The target is a bacterial thioredoxin: MHYTCPSCAAINRIPEDQQQKLQAQCGRCKQPLFNGHPVELNDSNFQRFLLKNDLPVVVDFWASWCGPCQMMAPVFTQLCGQMQQQMRFAKVNTEQAQQTSAQLGIRSIPTLIVYHQGKEIDRLAGALPAPQLQQWLQAALSKIH

The starting design is a 63-residue helical minibinder: DSLYKEFQKFLKKLKKKKSSLSAYEMMNEFQAFAYEWFLKNGKPKKKDYKKIEKEFLKFIKSN

The two are predicted to dock like this:
Amino acid sequence: MHYTCPSCAAINRIPEDQQQKLQAQCGRCKQPLFNGHPVELNDSNFQRFLLKNDLPVVVDFWASWCGPCQMMAPVFTQLCGQMQQQMRFAKVNTEQAQQTSAQLGIRSIPTLIVYHQGKEIDRLAGALPAPQLQQWLQAALSKIH
Amino acid sequence: DSLYKEFQKFLKKLKKKKSSLSAYEMMNEFQAFAYEWFLKNGKPKKKDYKKIEKEFLKFIKSN
């Protein structure tokens, strides 16, 4: 499967062996490919990221002034660590990625959107606690397979 | 035209349907209001946003 490096953005091919995925290093920069952290996206890399990853991608659209966004941030990172072999986790700061946010019709934050192969699978407005967010993500994944 | 005046109008509209909304749904309505105000008017002063956020949290907890 194709997987972009979270450190240098280089496209890597990862064998389907789960142990190799956990230990996989970027062929370009040698940093871990599974680092447990959501990837920061902006107007310059958003579409490329969606198209260059074979895993489903969940994107958290947020802003620094948004209290519920800040409360959900640690939950989103926790789920990234737990689910990073099933999907990519990414974040978009709507204050800095205004073109992307407008083009996607973001009308409220936080908004979560699940993508697969560049296509939107599902979206959810509002912050969720960890169990409900995990359940929503698992339901979105089931729509893919 | 000010954030606070528009927030008061938003609260009046939300109050009419408060009994049919969960706290989660009410928070979503507030975040949509704030996001759309930001798009039209630019980033508000931190103190002005915190004022309406604090008042909104009290509104959710009241009957």
């Amino acid at each position: 499967m194709h997987y972009t490096c979270p450190s240098c953005a280089a496209i890597n091919r990862i064998p389907e062996d789960q142990q190799q995925k956990l230990q996989a290093q970027c062929g370009r920069c040698k940093q871990p490919l599974f680092n447990g952290h959501p990837v920061e996206l902006n107007d310059s890399n958003f579409q490329r990221f969606l198209l260059k990853n074979d895993l489903p991608v969940v994107v958290d659209f947020w802003a620094s002034w948004c209290g519920p966004c800040q409360m959900m941030a640690p939950v989103f990172t926790q789920l990234c660590g737990q689910m990073q072999q099933q999907m990519r986790f990414a974040k978009v700061n709507t204050e800095q990625a205004q073109q992307t946010s407008a083009q996607l019709g973001i009308r409220s934050i936080p908004t979560l959107i699940v993508y697969h192969q560049g296509k939107e699978i599902d979206r959810l407005a509002g912050a969720l606690p960890a169990p409900q967010l995990q359940q929503w993500l698992q339901a979105a994944l089931s729509k893919i397979h | 035209d000010s954030l606070y005046k528009e927030f008061q109008k938003f609260l009046k509209k939300l109050k009419k349907k408060k009994s049919s909304l969960s706290a989660y749904e009410m928070m979503n309505e507030f975040q949509a209001f704030a996001y759309e105000w930001f798009l039209k008017n630019g980033k508000p002063k931190k103190k002005d946003y915190k004022k309406i956020e604090k008042e909104f949290l009290k509104f959710i907890k009241s009957n």

The site includes the target's Trp65 and Pro68, at its Cys-Gly-Pro-Cys motif, and nearby loops bearing Glu95, Arg107 and Ala125. The binder meets it mainly with its second helix. All structures and binding effects here are a prediction model's presumably reasonable guesses, not measurements.

## Mutant 1

Q: Is Q31L/A32D harmful or helpful to the starting design?

A: Very harmful, the prediction suggests. Binder Gln31 rests against target Pro68, and the backbone of binder Ala32 hydrogen-bonds to target Ser108. The mutant cannot be placed reliably. A charged aspartate may fit poorly so close to the target, but either edit could be responsible. The starting design remains the incumbent, the best so far.

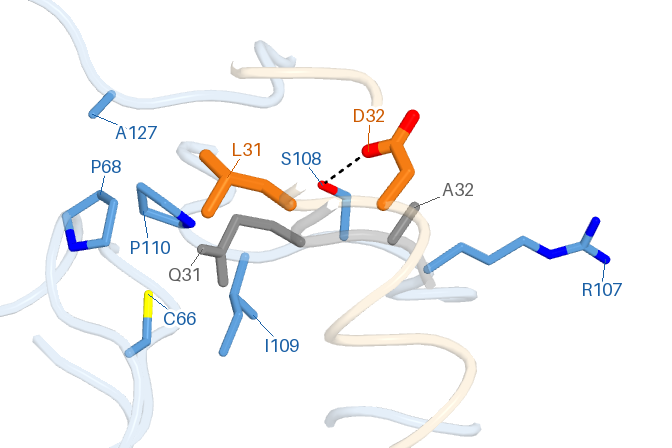
Q31L/A32D near target Pro68 and Ser108, with old side chains gray, new ones orange and target residues blue. Throughout, dashed lines are the polar contacts of just the one model drawn; the discussion ignores those that don't recur across predictions.

## Mutant 2

Q: What's A32G/K43H likely to do to binding?

A: Likely diminish it greatly. The incumbent's Ala32 bonds to target Ser108, and its loop residue Lys43 forms a salt bridge with target Glu95. No convincing complex emerges for the mutant. Glycine may loosen the helix, and mostly neutral histidine would replace lysine's charge poorly.

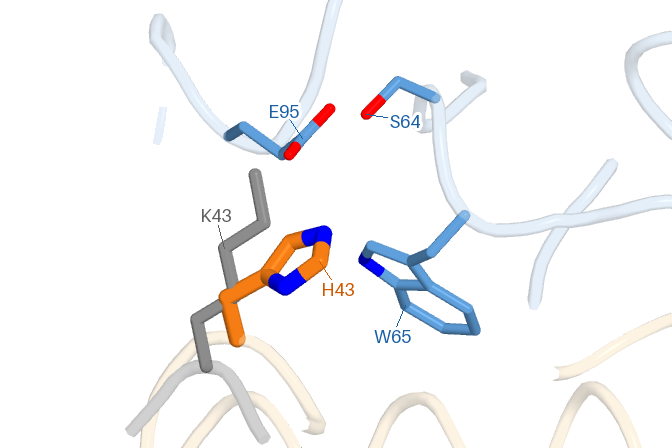
K43H beside target Trp65 and Glu95.

## Mutant 3

Q: Would F38Y/K43T strengthen how the binder grips the target?

A: Yes, predicted binding strengthens, and this becomes the incumbent. On helix 2, Tyr38 keeps phenylalanine's contacts with target Trp65 and Glu95 and adds a hydrogen bond to the target's Thr94 backbone. Binder Thr43 trades the Glu95 salt bridge for a hydrogen bond and also meets Trp65.

Binder Pro44 and Tyr49 gain contacts with target Trp65 and Cys66 respectively, while binder Ala32 loses its bond. Fuller enclosure of the tryptophan may explain the gain, though neither edit is tested alone.

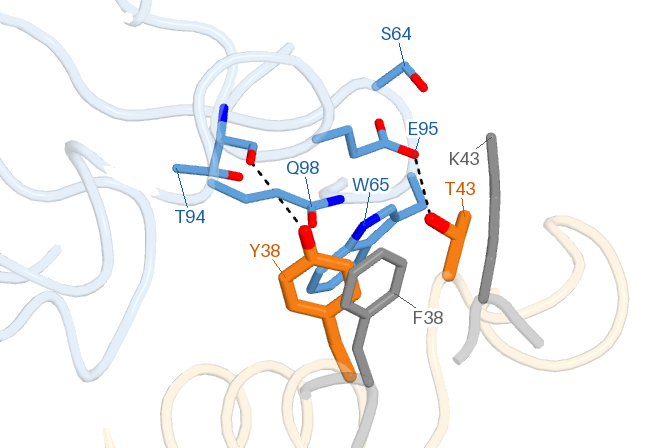
F38Y/K43T with target Trp65, Thr94 and Glu95.

## Mutant 4

Q: What's the call on Y24F/F56M: keep, cut, or indifferent?

A: Keep; modelled binding improves, and both edits carry forward. Without its hydroxyl, residue 24 on helix 2 gives up a hydrogen bond to the target's Ala125 backbone, but its ring now lies against target Gly126 as well as Leu128. Binder Ala32 regains its bond to target Ser108. Residue 56, on helix 3, makes no lasting target contact in either form. Better seating of the ring is plausible, though Met56 could help indirectly.

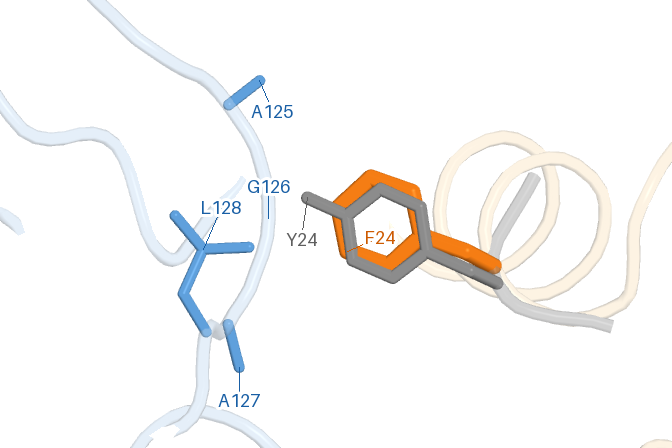
Y24F beside target Ala125, Gly126 and Leu128.

## Mutant 5

Q: How does binding shift, if at all, with Y38D/Y49K?

A: It shifts sharply downward in the prediction. Both binder tyrosines touch target Trp65, and Tyr49, on helix 3, also meets target Cys66 and hydrogen-bonds to the Gly67 backbone. The mutant has no dependable bound position, probably because charged side chains cannot replace two rings around a tryptophan.

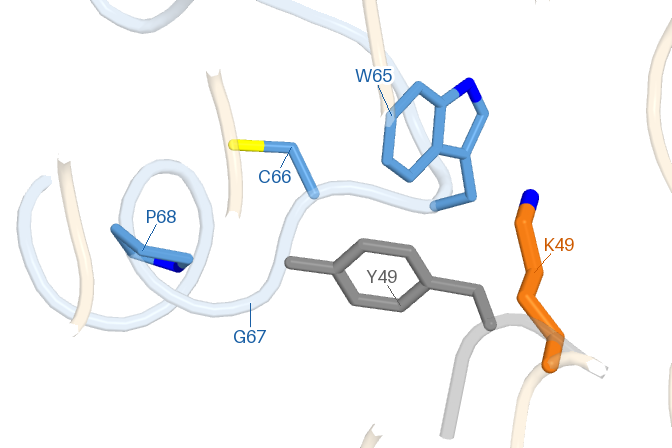
Y49K near target Trp65, Cys66 and Gly67.

## Mutant 6

Q: Is F24T/P44L harmful or helpful?

A: Very harmful, as computed. Binder Thr24 loses phenylalanine's hold on target Gly126 and Leu128, while Leu44 in the binder's loop still touches target Trp65. Binder Lys46 gains a Trp65 contact, but Thr43 loses its own, and binder Met27 and Ala32 let go of target Pro68 and Ser108. Threonine may be too short to stand in for the ring.

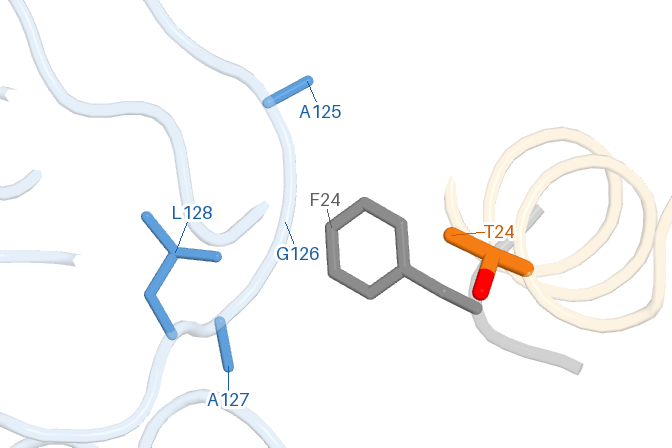
F24T beside target Gly126 and Leu128.

## Mutant 7

Q: What's Y35M/E53Y likely to do to binding?

A: Likely reduce it severely. Tyr35, on helix 2, nestles among target Trp65, Thr94 and the stretch from Ile106 to Ile109, whereas Glu53, on helix 3, only grazes target Gly67 and Pro68. The mutant's placement is uncertain. The lost tyrosine is the likelier cause, since flexible methionine lacks its broad, flat face.

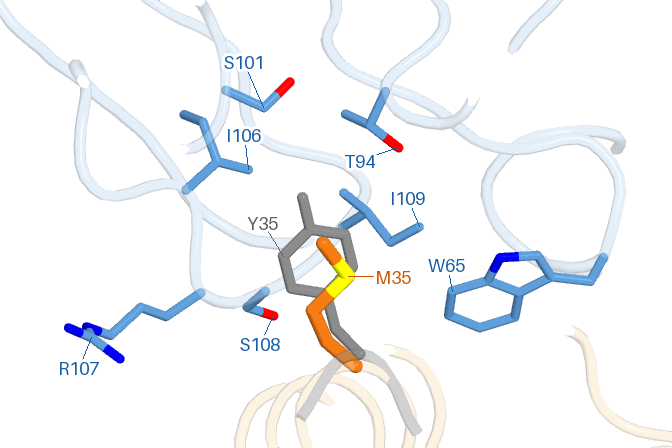
Y35M among target Trp65, Thr94 and Ile109.

## Mutant 8

Q: Would Y35N/E53K strengthen the binder's grip?

A: No, the expected grip is far weaker. Again no trustworthy complex appears. Small, polar asparagine probably cannot fill Tyr35's place between target Trp65 and Ile109, although the charge reversal at the binder's peripheral position 53 may contribute.

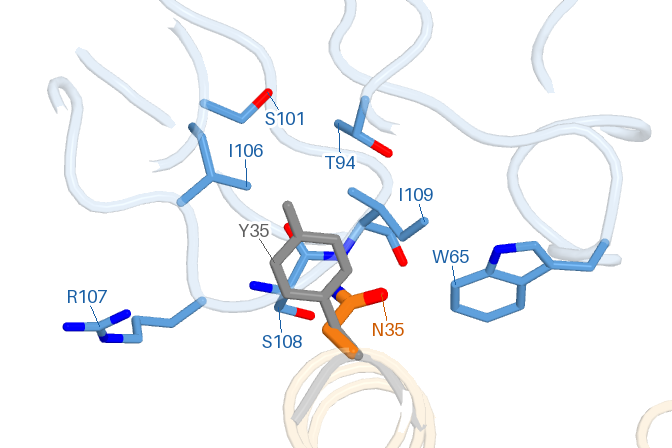
Y35N, laid onto the earlier design's pose, among target Trp65, Thr94 and Ile109.

## Mutant 9

Q: Keep, cut, or indifferent on F24Y/N28Q?

A: Cut; predicted binding worsens greatly. Binder Tyr24 recovers its hydrogen bond to the target's Ala125 backbone but leaves Gly126 and Leu128. One helical turn along, binder Asn28 bonds to that same backbone, while Gln28 merely rests against Ala125. The binder's Met27 and Ala32 contacts also disappear. The two larger polar side chains may be competing for one spot.

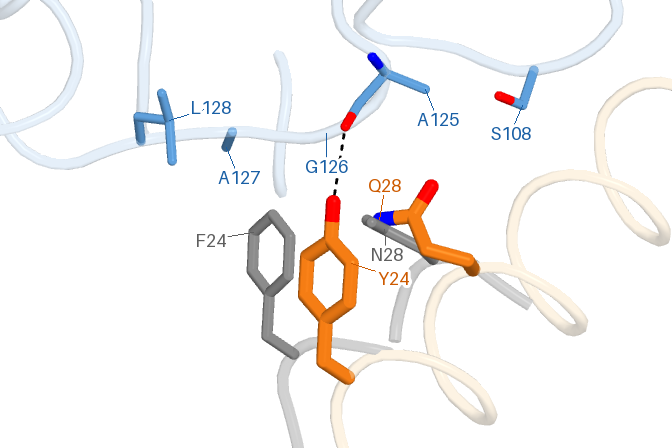
F24Y/N28Q near target Ala125, Gly126 and Leu128.

## Mutant 10

Q: Can you tell me how binding shifts, if at all, with T43R/P44W?

A: It hardly shifts in the model, so the incumbent stays. Binder Arg43 gives up threonine's contacts with target Trp65 and Glu95, while binder Trp44 touches Trp65 as proline does. Either this loop is tolerant or the edits offset each other. Tolerance at 44 would point to F24T as the main problem in mutant 6.

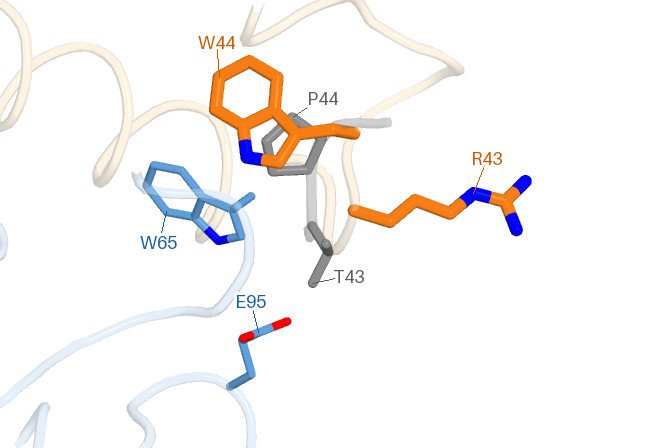
T43R/P44W beside target Trp65 and Glu95.

## Mutant 11

Q: Is Y35I/Y38R harmful or helpful?

A: Decidedly harmful, by prediction. Two rings that flank target Trp65 leave helix 2 together, and the mutant finds no reliable seat. Branched isoleucine probably fills Tyr35's space poorly, and any attraction between binder Arg38 and target Glu95 seems insufficient to compensate.

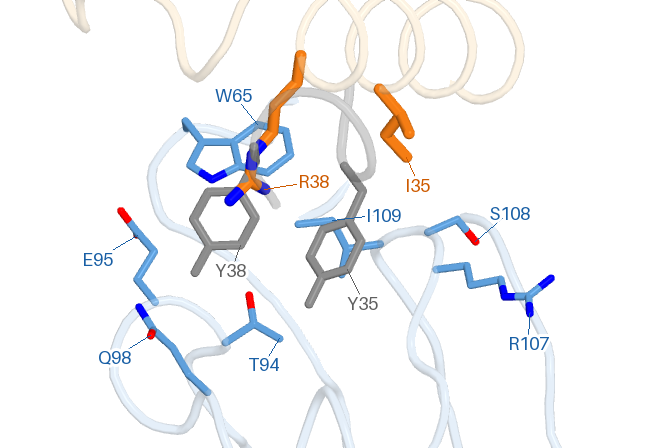
Y35I/Y38R with target Trp65, Glu95 and Ile109.

## Mutant 12

Q: What's N28Q/Q31N likely to do to binding?

A: Likely enhance it, and the mutant becomes the incumbent. Binder Gln28 preserves the hydrogen bond to the target's Ala125 backbone. The shorter Asn31 eases off target Pro68, only brushing it and neighbors such as Ser108 and Pro110. Binder Met27 and Ala32 lose their contacts too, so the contacts do not explain the gain. N28Q also appears in mutant 9, which suggests that it is acceptable given suitable neighbors.

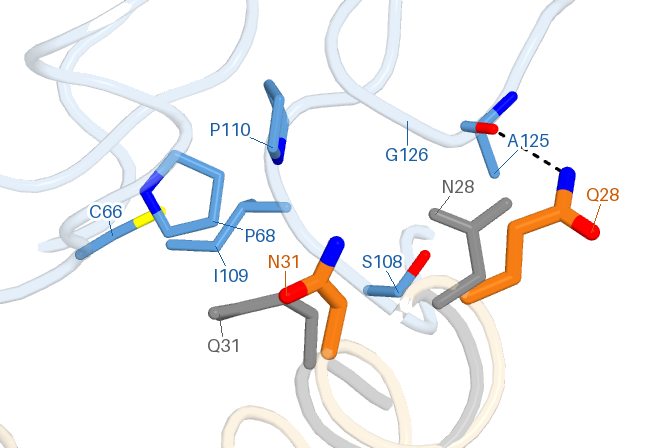
N28Q/Q31N near target Pro68, Ser108 and Ala125.

## Mutant 13

Q: Would N31W/Y38D strengthen the hold on the target?

A: No, the modelled hold weakens drastically. No credible bound arrangement remains. Aspartate removes the ring that binder Tyr38 sets against target Trp65 and Glu95, and may repel that glutamate. Tryptophan could also be too bulky for the space Asn31 occupies near target Pro68.

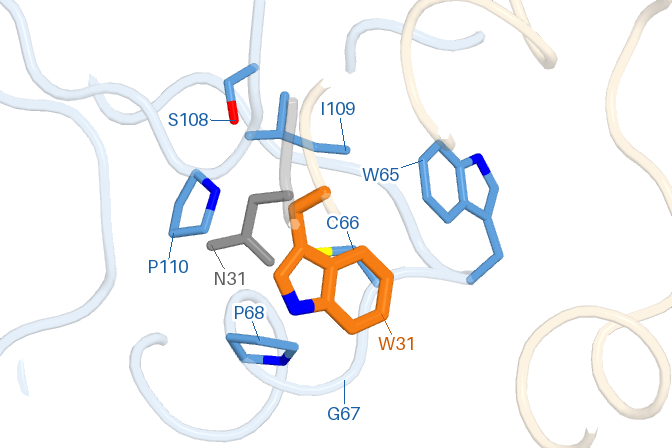
N31W among target Pro68, Ser108 and Pro110.

## Mutant 14

Q: What's the call on N31D/Y38F: keep, cut, or indifferent?

A: Cut; computed binding is much worse. Locally little changes: binder Asp31 skims the same residues as asparagine, and Phe38 still meets target Trp65 and Glu95. However, binder Tyr49 loses its contacts with target Trp65, Cys66 and Gly67, while binder Tyr4 picks up target Pro68. A partly buried charge or the missing hydroxyl may shift the binder, and the two cannot be separated here.

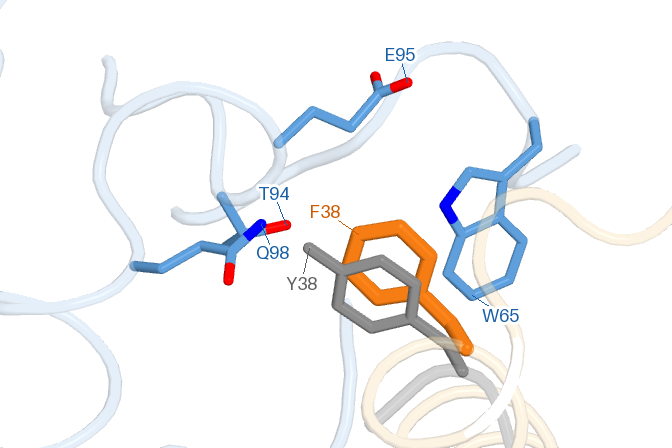
Y38F beside target Trp65, Thr94 and Glu95.

## Mutant 15

Q: How does binding shift, if at all, with Y35S/T43H?

A: It is predicted to fall steeply. The incumbent's Tyr35 spans target Trp65 and the Ile106 to Ile109 loop, and its Thr43 bonds to target Glu95. The mutant cannot be positioned with any assurance. Since position 43 changes without net cost in mutant 10, the gap left by tiny serine is the stronger suspect.

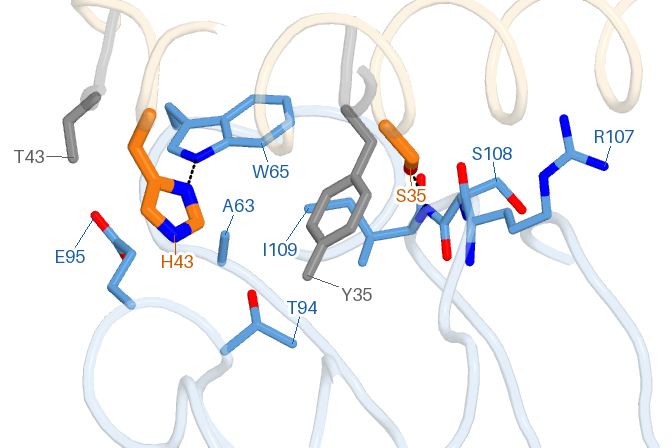
Y35S/T43H with target Trp65, Glu95 and Ile109.

## Mutant 16

Q: Is F24L/E36I harmful or helpful?

A: Very harmful, according to the prediction. Binder Leu24 fails to keep the ring's contacts with target Gly126 and Leu128, and binder Tyr49 loses its bond to target Gly67. Position 36, on helix 2, only glances off target Arg107 as either glutamate or isoleucine. This suggests that hydrophobicity alone is not enough at 24.

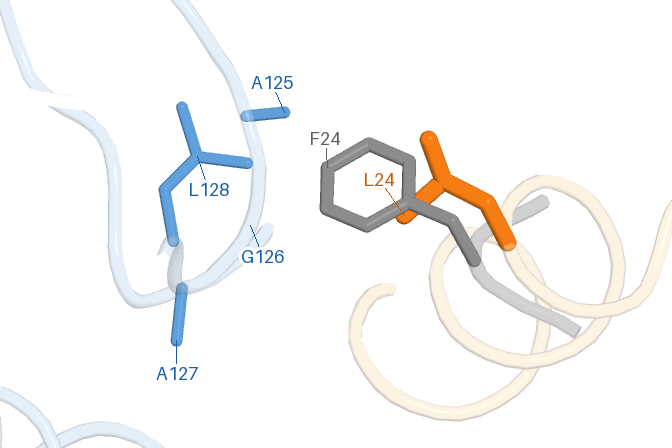
F24L beside target Gly126 and Leu128.

## What this target wants

The best design carries Y24F/N28Q/Q31N/F38Y/K43T/F56M and is predicted to bind far better than the start, with a confidently modelled interface: DSLYKEFQKFLKKLKKKKSSLSAFEMMQEFNAFAYEWYLKNGTPKKKDYKKIEKEMLKFIKSN

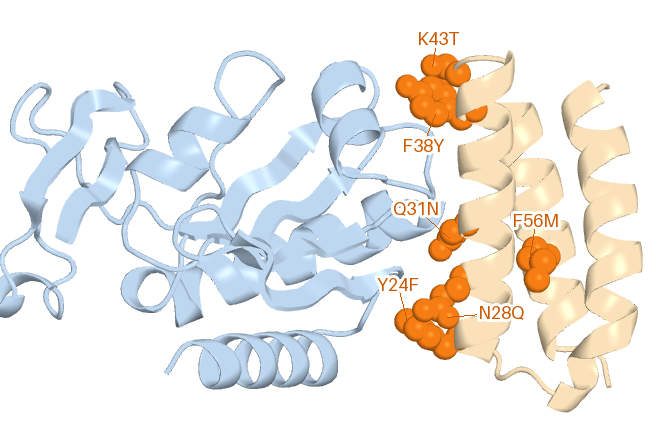
The final complex, with the target pale blue, the binder pale orange and side chains that differ from the start as orange spheres.

The predictions favor surrounding target Trp65 with binder tyrosines at 35, 38 and 49, supported by Ala34, Thr43 and Pro44. Tyr35 also reaches the target's Ile106 to Ile109 loop, and every mutant replacing it fares far worse, though always alongside another edit. Tyr49 adds a hydrogen bond to the target's Gly67 backbone, and Thr43 one to target Glu95, although the binder's loop seems to allow some variation.

At the other end of the site, they favor binder Phe24 against target Gly126 and Leu128, and an amide at 28 that bonds to the target's Ala125 backbone, best as Gln28 paired with a small, neutral Asn31.

They disfavor designs that put charged or smaller side chains in place of the interface rings, bulk or negative charge at binder position 31, or aspartate or glycine in place of Ala32. Because all edits come in pairs, each single-position preference remains an inference.